Scientist: A tryptophan sits in the loop near the N-terminus of our target, subunit B of 1,2-phenylacetyl-CoA epoxidase from Chloroflexota. The binder is a nanobody, numbered sequentially along its chain rather than by an antibody scheme.

The target sequence is: MGDTQWPVYEVFLQEKRGDPHVHVGAVHAPDPEMALLLAKEQFARRGRCISLWVVPAEAIYASRAEEAEELFASALEKEYREPRGFRVTERVRRWMERHGQSLPEAE

The starting nanobody is: EVQLVESGGGLVQPGGSLTLSCAASGFTISNYYLAWYRQAPGKKRELVAYISPDGNTDYMKSVKGRFTISRDNAKNSVYLQMNSLRAEDTAVYYCAAISNDEYPYYWGQGTLVTVSS

The predicted pose of the binder on its target:
Amino acid sequence: MGDTQWPVYEVFLQEKRGDPHVHVGAVHAPDPEMALLLAKEQFARRGRCISLWVVPAEAIYASRAEEAEELFASALEKEYREPRGFRVTERVRRWMERHGQSLPEAE
Amino acid sequence: EVQLVESGGGLVQPGGSLTLSCAASGFTISNYYLAWYRQAPGKKRELVAYISPDGNTDYMKSVKGRFTISRDNAKNSVYLQMNSLRAEDTAVYYCAAISNDEYPYYWGQGTLVTVSS
């Protein structure tokens, strides 16, 4: 059998110290070493890159579209409640904690 | 049908050389990244060398300077020249073809290289 479908790795790139890693695309590779090399060839050829992440797509736990209204409603509904600043409602906080996501620190 | 077929494996003494070949059929390698992997008994498969469509190469640290990957798009083939072979190079060597689009990716069945006195 000559055909193989290889895992997808999502690629994130940091241009300089202090910048966030930004999603730039994906590659198909049999392992993370090859994924990193392909990512370098495809996304970092211009030399403005100090770091790449390659993350197996299957390792990403993502919200579903059907859940978006419940999960994000507090951010959308609560912006009228307070001036300025980021706030996370208790409902969103509980969802994030159940799904292993970190919350930003309150100032 | 699409195939990658490795050849050139065998038994060789330490310090010796072998050339592995991988012939592709059923597709054209011109736009593919080509790679050699190896798997020793009881170990994970590891990337040995790769070559981009543009001819850029990279190697694992332990083989750099001893192994050379090359491609011949006219012969639809990729090669691995292995020099100064060591016992730790004993493994089954696999050829792979990798693309960035939705085109299928291909994997050979392997050729055994044994380095032993």

Colleague: Every structure and outcome we discuss is a prediction from a modelled complex, not a measurement. The starting nanobody has no reliable placement on the target.

Scientist: What does p.Tyr33Trp, in the binder's CDR1, do?

Colleague: It ranks worse. A larger indole replaces the phenol, but neither version docks convincingly, so there are no contacts to explain the drop. Tyr33 stays.

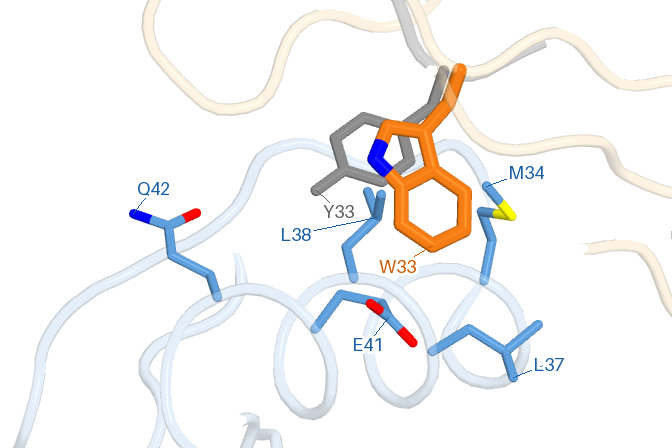
The p.Tyr33Trp site, with the old side chain in gray, the new one in orange, and target Met34, Leu37, Leu38, Glu41 and Gln42 in blue. These views use one predicted model apiece and draw its polar contacts as dashes; the text goes by what most predictions agree on, which may be fewer bonds.

Scientist: And p.Pro104His, in CDR3?

Colleague: The ranking hardly moves. Histidine frees the backbone from proline's ring and adds a polar group, yet the binder's placement remains uncertain. The substitution is not kept.

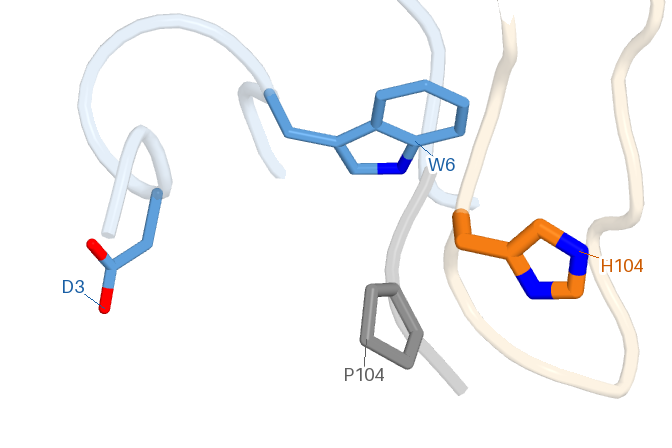
The p.Pro104His site, with target Asp3 and Trp6.

Scientist: How about p.Asp58Tyr, in CDR2?

Colleague: It is predicted to be tolerated, with no gain. Trading a small acid for an aromatic ring still gives no dependable complex, so the starting sequence remains the best design so far.

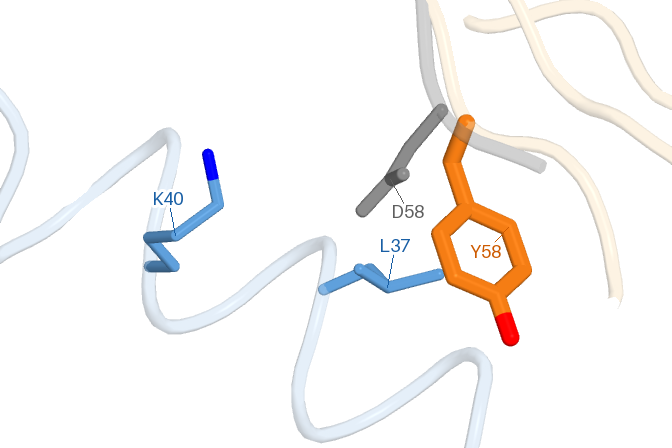
Target Leu37 and Lys40, drawn with p.Asp58Tyr.

Scientist: What happens with p.Asn100Gln, in CDR3?

Colleague: Predicted affinity rises, and the nanobody now adopts a credible pose. Its Gln100 lies against the target's strand at Val27 and His28, and hydrogen-bonds to the His28 backbone. Glutamine carries the same amide as asparagine on a side chain one methylene longer, so the extra reach may be what allows that bond. Gln100 is carried forward.

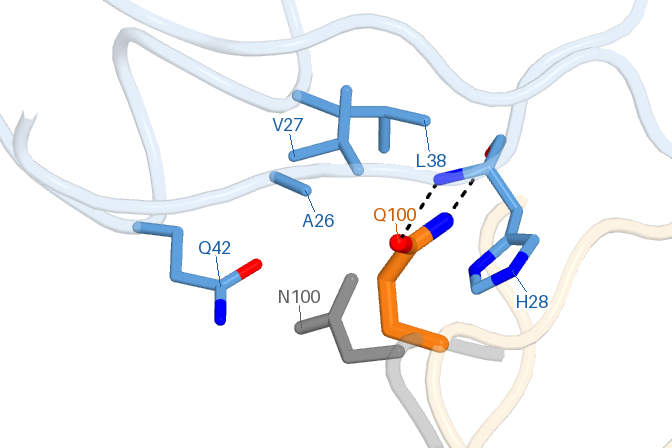
The p.Asn100Gln site, with target Ala26, Val27, His28, Leu38 and Gln42.

Scientist: With Gln100 in place, how does p.Asp58Tyr fare?

Colleague: It ranks about level with the best design so far. Aspartate already rests against Leu37 in the target's helix, and tyrosine does the same without finding another partner. Asp58 stays.

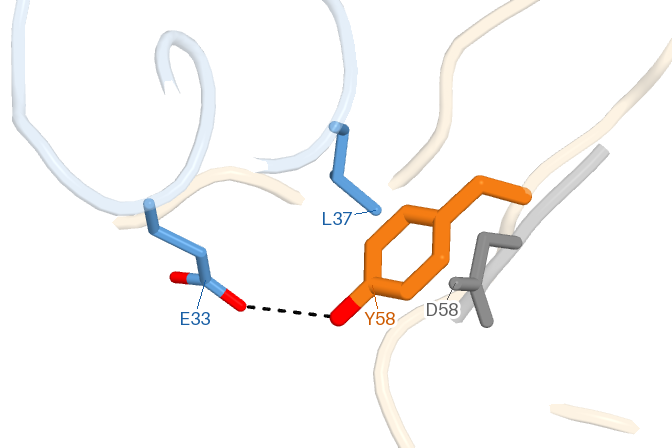
The p.Asp58Tyr site, with target Glu33 and Leu37.

Scientist: What about changing CDR2 and CDR3 together, with p.Tyr50Leu/p.Asp58Tyr/p.Tyr105His?

Colleague: The predicted effect is neutral. In the binder, Leu50 keeps tyrosine's contacts with target Met34 and Leu37 but gives up the packing and hydrogen bond with Glu41. Position 58 still meets only target Leu37. His105 stays against target Trp6, exchanging tyrosine's packing and hydrogen bond at Gln5 for a main-chain hydrogen bond with Thr4.

Elsewhere, binder Tyr103 picks up target His28, while binder Ile98 leaves target Met34. The gains and losses may cancel, and the variant is set aside.

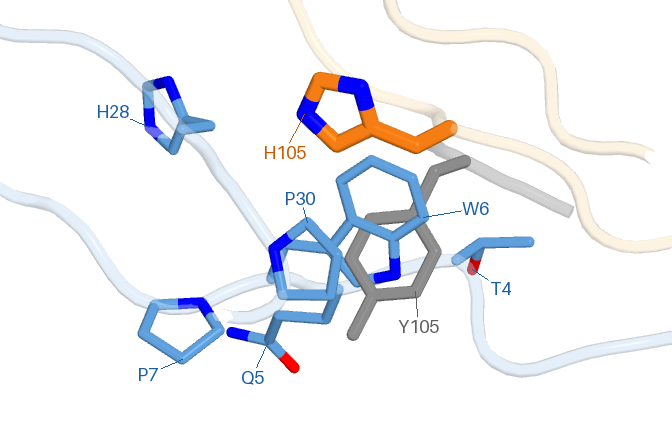
The p.Tyr105His substitution, with target Thr4, Gln5, Trp6, Pro7, His28 and Pro30.

Scientist: And p.Tyr50Leu/p.Asp58Tyr/p.Ile98Thr, in the same loops?

Colleague: That ranks far better, and all three substitutions are kept. Binder Tyr50 spans target Met34, Leu37 and Glu41, whereas Leu50 contacts just Leu37. Tyr58 now extends beyond Leu37 to lie against target Lys40 and Glu41, hydrogen-bonding to each. In CDR3, Ile98 contacts target Pro30 and Met34, but Thr98 sits against Trp6. Binder Ala96 also gains Trp6, and Gln100 gains target Leu38.

Perhaps the smaller residues at 50 and 98 let the binder settle differently, bringing Tyr58 within reach of the helix's charged side chains. The previous variant shares the CDR2 pair, which hints that Thr98 matters, but it also differs at 105. The credit belongs to the combination.

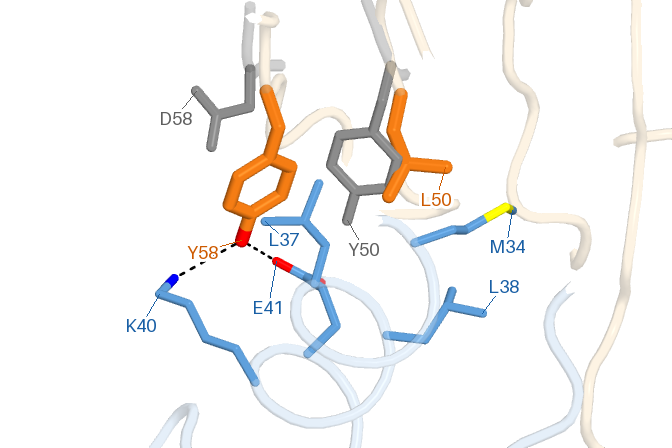
The p.Tyr50Leu/p.Asp58Tyr pair, with target Met34, Leu37, Leu38, Lys40 and Glu41.

Scientist: What does p.Tyr106Met do, further along CDR3?

Colleague: Predicted affinity is essentially unchanged. Tyr106 has no consistent target partner here, and methionine only grazes target Trp6, while binder Gln100 loses target Leu38. A flexible hydrophobic side chain seems to offer little, and Tyr106 stays.

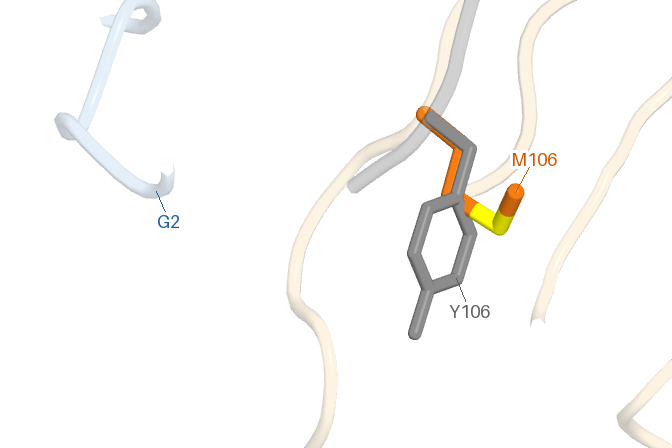
The p.Tyr106Met site, with target Gly2.

Scientist: And p.Tyr106Asp at the same position?

Colleague: That is predicted to be damaging. Where tyrosine has no steady partner, aspartate just brushes target Met1. Binder Thr98 gains target Leu38, but Gln100 loses its hold on target Val27 and His28, including the backbone hydrogen bond. Since methionine is tolerated, the trouble may be the negative charge, perhaps because the target's N-terminal loop carries Asp3. The variant is dropped.

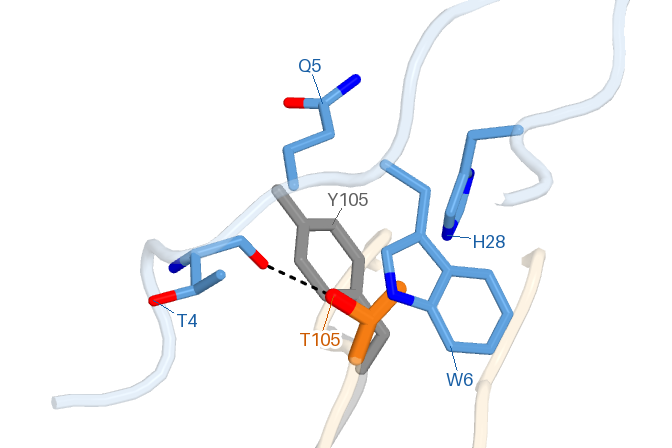
The p.Tyr106Asp site, with the old binder laid onto the new pose and target Met1 and Gln5 drawn.

Scientist: Next door, how does p.Tyr105Thr do?

Colleague: It ranks about the same. Like tyrosine, threonine lies against target Trp6, and it adds hydrogen bonds to that residue and to the target's Thr4 backbone. These bring no net benefit, possibly because they only make up for the lost ring, or replace bonds to water. It is not adopted.

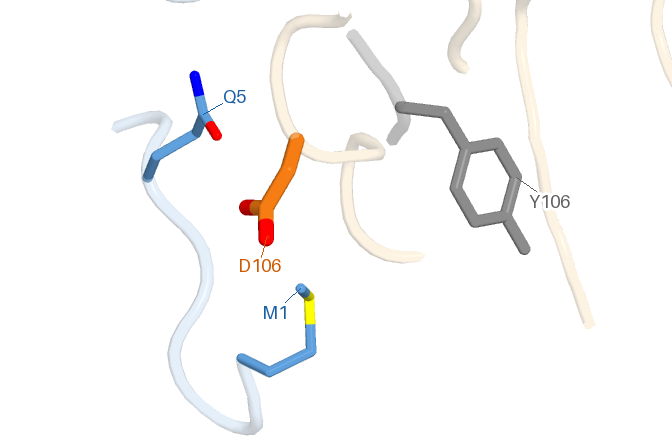
Target Thr4, Gln5, Trp6 and His28, drawn with p.Tyr105Thr.

Scientist: What about p.Tyr105His by itself?

Colleague: The predicted effect is positive. His105 preserves tyrosine's contact with target Trp6 and also reaches target His28. A compact, polar ring may fit between them better than the longer tyrosine or the ringless threonine. In the earlier neutral triple variant, His105 does not reach His28, so its value seems to depend on its surroundings. It now joins the best design so far.

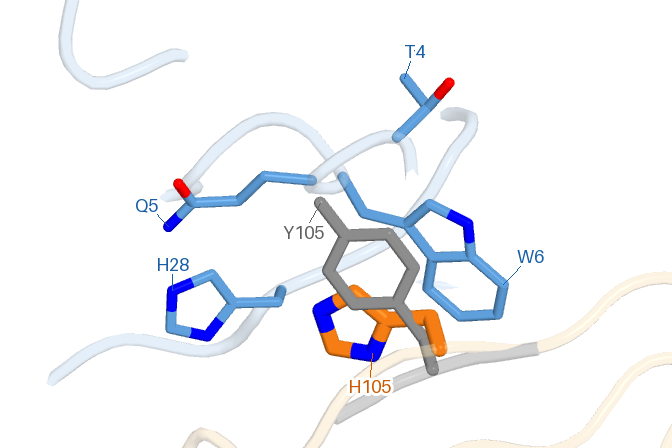
The p.Tyr105His site, with target Thr4, Gln5, Trp6 and His28.

Scientist: How does p.Pro104Lys compare?

Colleague: It ranks better and is kept. Lysine, like proline, only skims target Asp3, so the gains appear in its neighbours. Binder His105 forms a main-chain hydrogen bond with target Thr4 and also bonds to His28, while binder Tyr106 comes to rest on Asp3.

Removing proline may let CDR3 align with the target's N-terminal loop, and a positive charge may suit the nearby acid, although no salt bridge appears. Histidine also removes proline without helping, but in a design that lacks a settled pose, so we cannot separate these explanations.

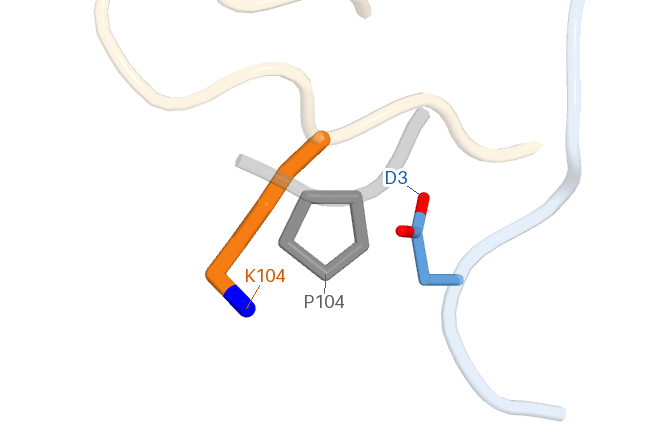
The p.Pro104Lys site, with target Asp3.

Scientist: Staying in CDR3, what about p.Tyr103Ser?

Colleague: Predicted affinity falls. Tyr103 leans on target His28, whereas serine finds no lasting partner. Binder Gln100 also comes away from target Val27 and His28. Its backbone gains a hydrogen bond to target Gln42, and binder Leu47 and Met60 meet target Glu33, but these apparently do not compensate. The ring may help hold CDR3 against the strand, and Tyr103 stays.

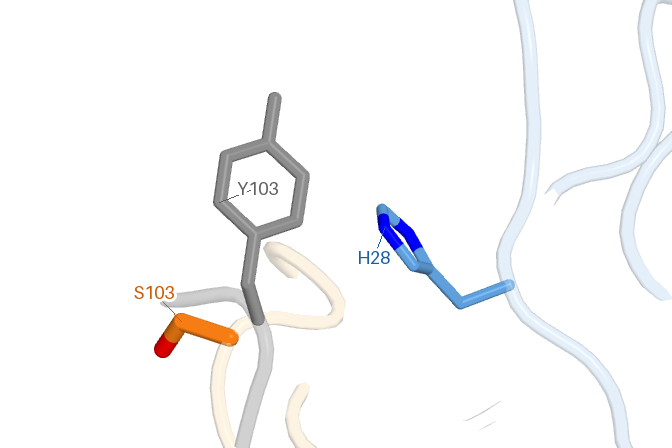
Target His28, drawn with p.Tyr103Ser.

Scientist: What comes of p.Ala35Met, in CDR1?

Colleague: The predicted effect is negative. Alanine makes only glancing contact with target Met34, and methionine presses against it more fully. However, binder Leu50 shifts from target Leu37 to Met34, binder Tyr37 loses its packing with target Asp31, and binder Ala96 leaves Trp6. The added bulk probably displaces the surrounding interface. Ala35 is retained.

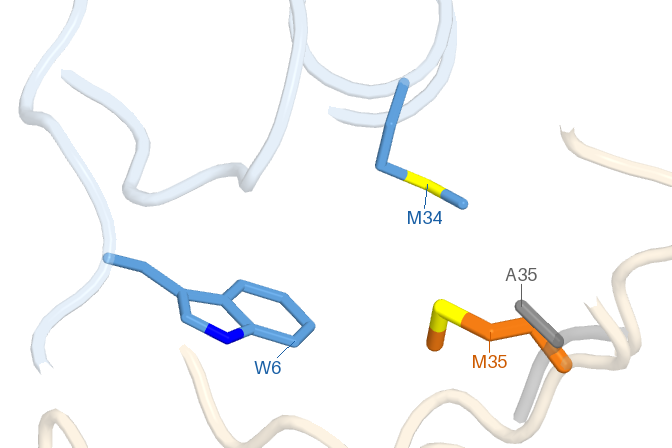
The p.Ala35Met site, with target Trp6 and Met34.

Scientist: And p.Asp54Asn, in CDR2?

Colleague: It is predicted to be tolerated, ranking much as before. Asp54 forms a salt bridge with target Arg45, which the neutral asparagine scarcely reaches. The bridge seems to contribute little, as often happens when water competes for charged groups. With nothing gained, Asp54 stays.

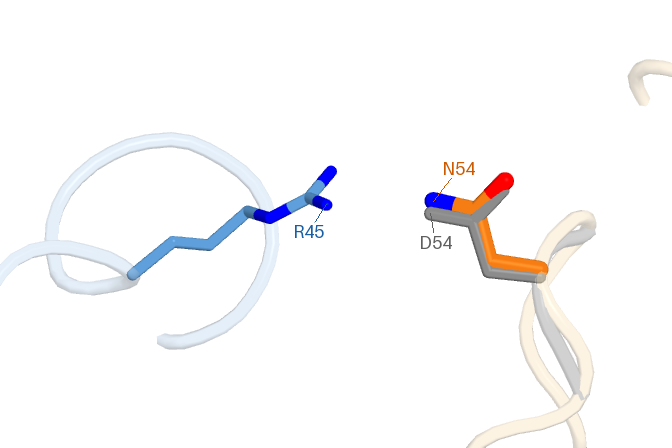
The p.Asp54Asn site, with target Arg45.

Scientist: How does p.Tyr58Asn fare?

Colleague: Predicted affinity holds steady. Asparagine keeps the contact with target Leu37 and the hydrogen bonds to Lys40 and Glu41, but loses the ring's packing against those charged residues. Binder Ala35 and Leu50 gain target Met34 as binder Tyr37 loses it, and binder Leu47 meets target Glu33. Hydrogen bonding may therefore matter more at 58 than aromatic bulk, though the rearrangement could mask a loss. Tyr58 is retained.

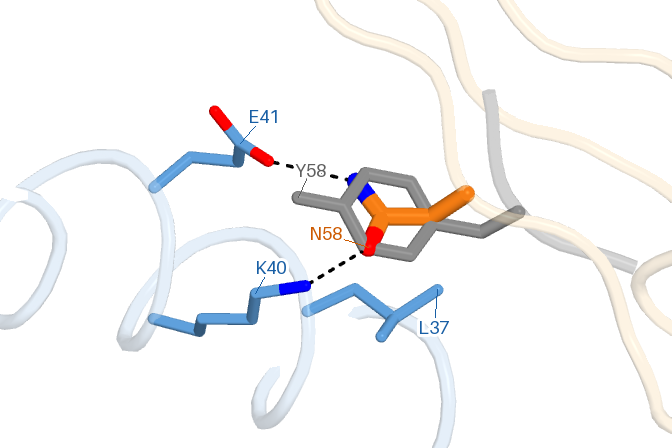
Target Leu37, Lys40 and Glu41, drawn with p.Tyr58Asn.

Scientist: What does p.Tyr33Phe do?

Colleague: The ranking is about the same. Phenylalanine lies on target Leu38 and Glu41 just as tyrosine does, but without the hydroxyl it loses the hydrogen bond to target Gln42. That bond looks dispensable. Tyr33 remains.

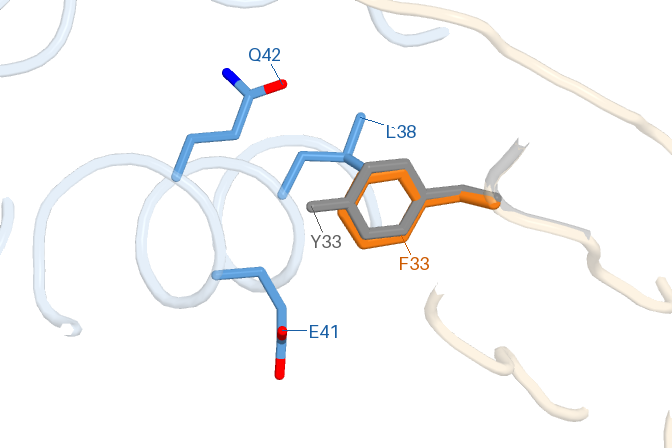
The p.Tyr33Phe site, with target Leu38, Glu41 and Gln42.

Scientist: And p.Tyr33Arg/p.Ala35Leu/p.Tyr103Leu, across CDR1 and CDR3?

Colleague: Predicted affinity falls sharply. Arg33 keeps tyrosine's contacts with target Leu38 and Glu41, trading the Gln42 hydrogen bond for a salt bridge to Glu41. Leu35 meets target Met34 more fully than alanine, while Leu103 keeps only a trace of the contact with target His28.

Around them, binder Leu50 again moves from target Leu37 to Met34, binder Tyr37 loses Met34, and binder Asn56 loses its hydrogen bond to Glu41. Binder Glu102 gains target Val27 and a bond to the His28 backbone. The changes at 35 and 103 echo earlier setbacks, but no single substitution can be blamed. The variant is discarded.

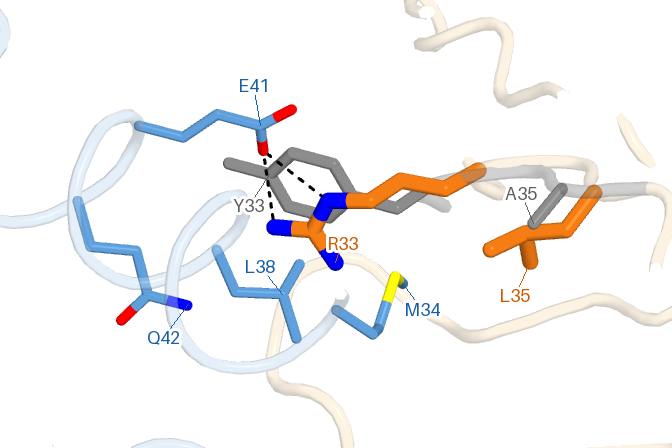
The p.Tyr33Arg/p.Ala35Leu pair, with target Met34, Leu38, Glu41 and Gln42.

Scientist: Which design comes out best overall?

Colleague: The one carrying p.Tyr50Leu/p.Asp58Tyr/p.Ile98Thr/p.Asn100Gln/p.Pro104Lys/p.Tyr105His. It ranks far better than the start, and its interface is predicted with confidence.

Its sequence is: EVQLVESGGGLVQPGGSLTLSCAASGFTISNYYLAWYRQAPGKKRELVALISPDGNTYYMKSVKGRFTISRDNAKNSVYLQMNSLRAEDTAVYYCAATSQDEYKHYWGQGTLVTVSS

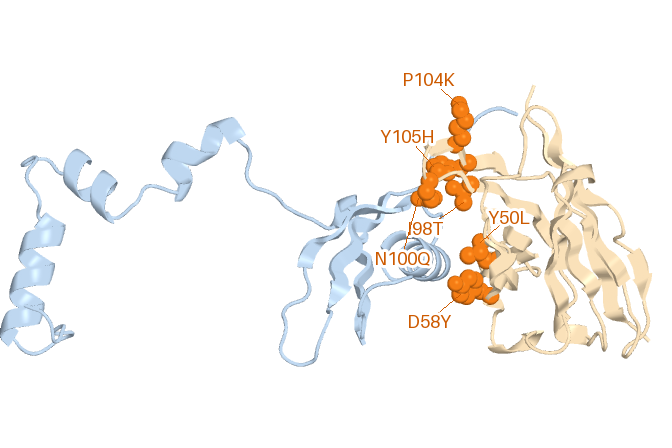
The whole final complex, with the target in pale blue, the binder in pale orange, and side chains that differ from the start as orange spheres.

Scientist: So what does this target want from a binder?

Colleague: The predictions favor covering its N-terminal loop, strand and helix together. Target Trp6 is surrounded by the binder's small Ala96 and Thr98 and the rings of His105 and framework Trp107. Lysine is preferred to proline at 104, with the neighbouring backbone pairing with target Thr4. At the strand, the models favor a glutamine at 100 that reaches the backbone of target His28, supported by tyrosine at 103 and histidine at 105.

On the helix, target Met34, Leu37 and Leu38 take hydrophobic partners: framework Tyr37 and Leu47, leucine at 50, and tyrosine or phenylalanine at 33. Target Lys40 and Glu41 suit a neutral hydrogen-bonding residue at 58, either tyrosine or asparagine. The gain at 50, 58 and 98 is supported only as a set.

The predictions argue against bulk at binder position 35, an acid at 106 and removing the ring at 103, and tryptophan at 33 fares poorly in the starting design. They also discourage gaining a new contact at the cost of pulling Gln100 off the strand or Leu50 away from target Leu37.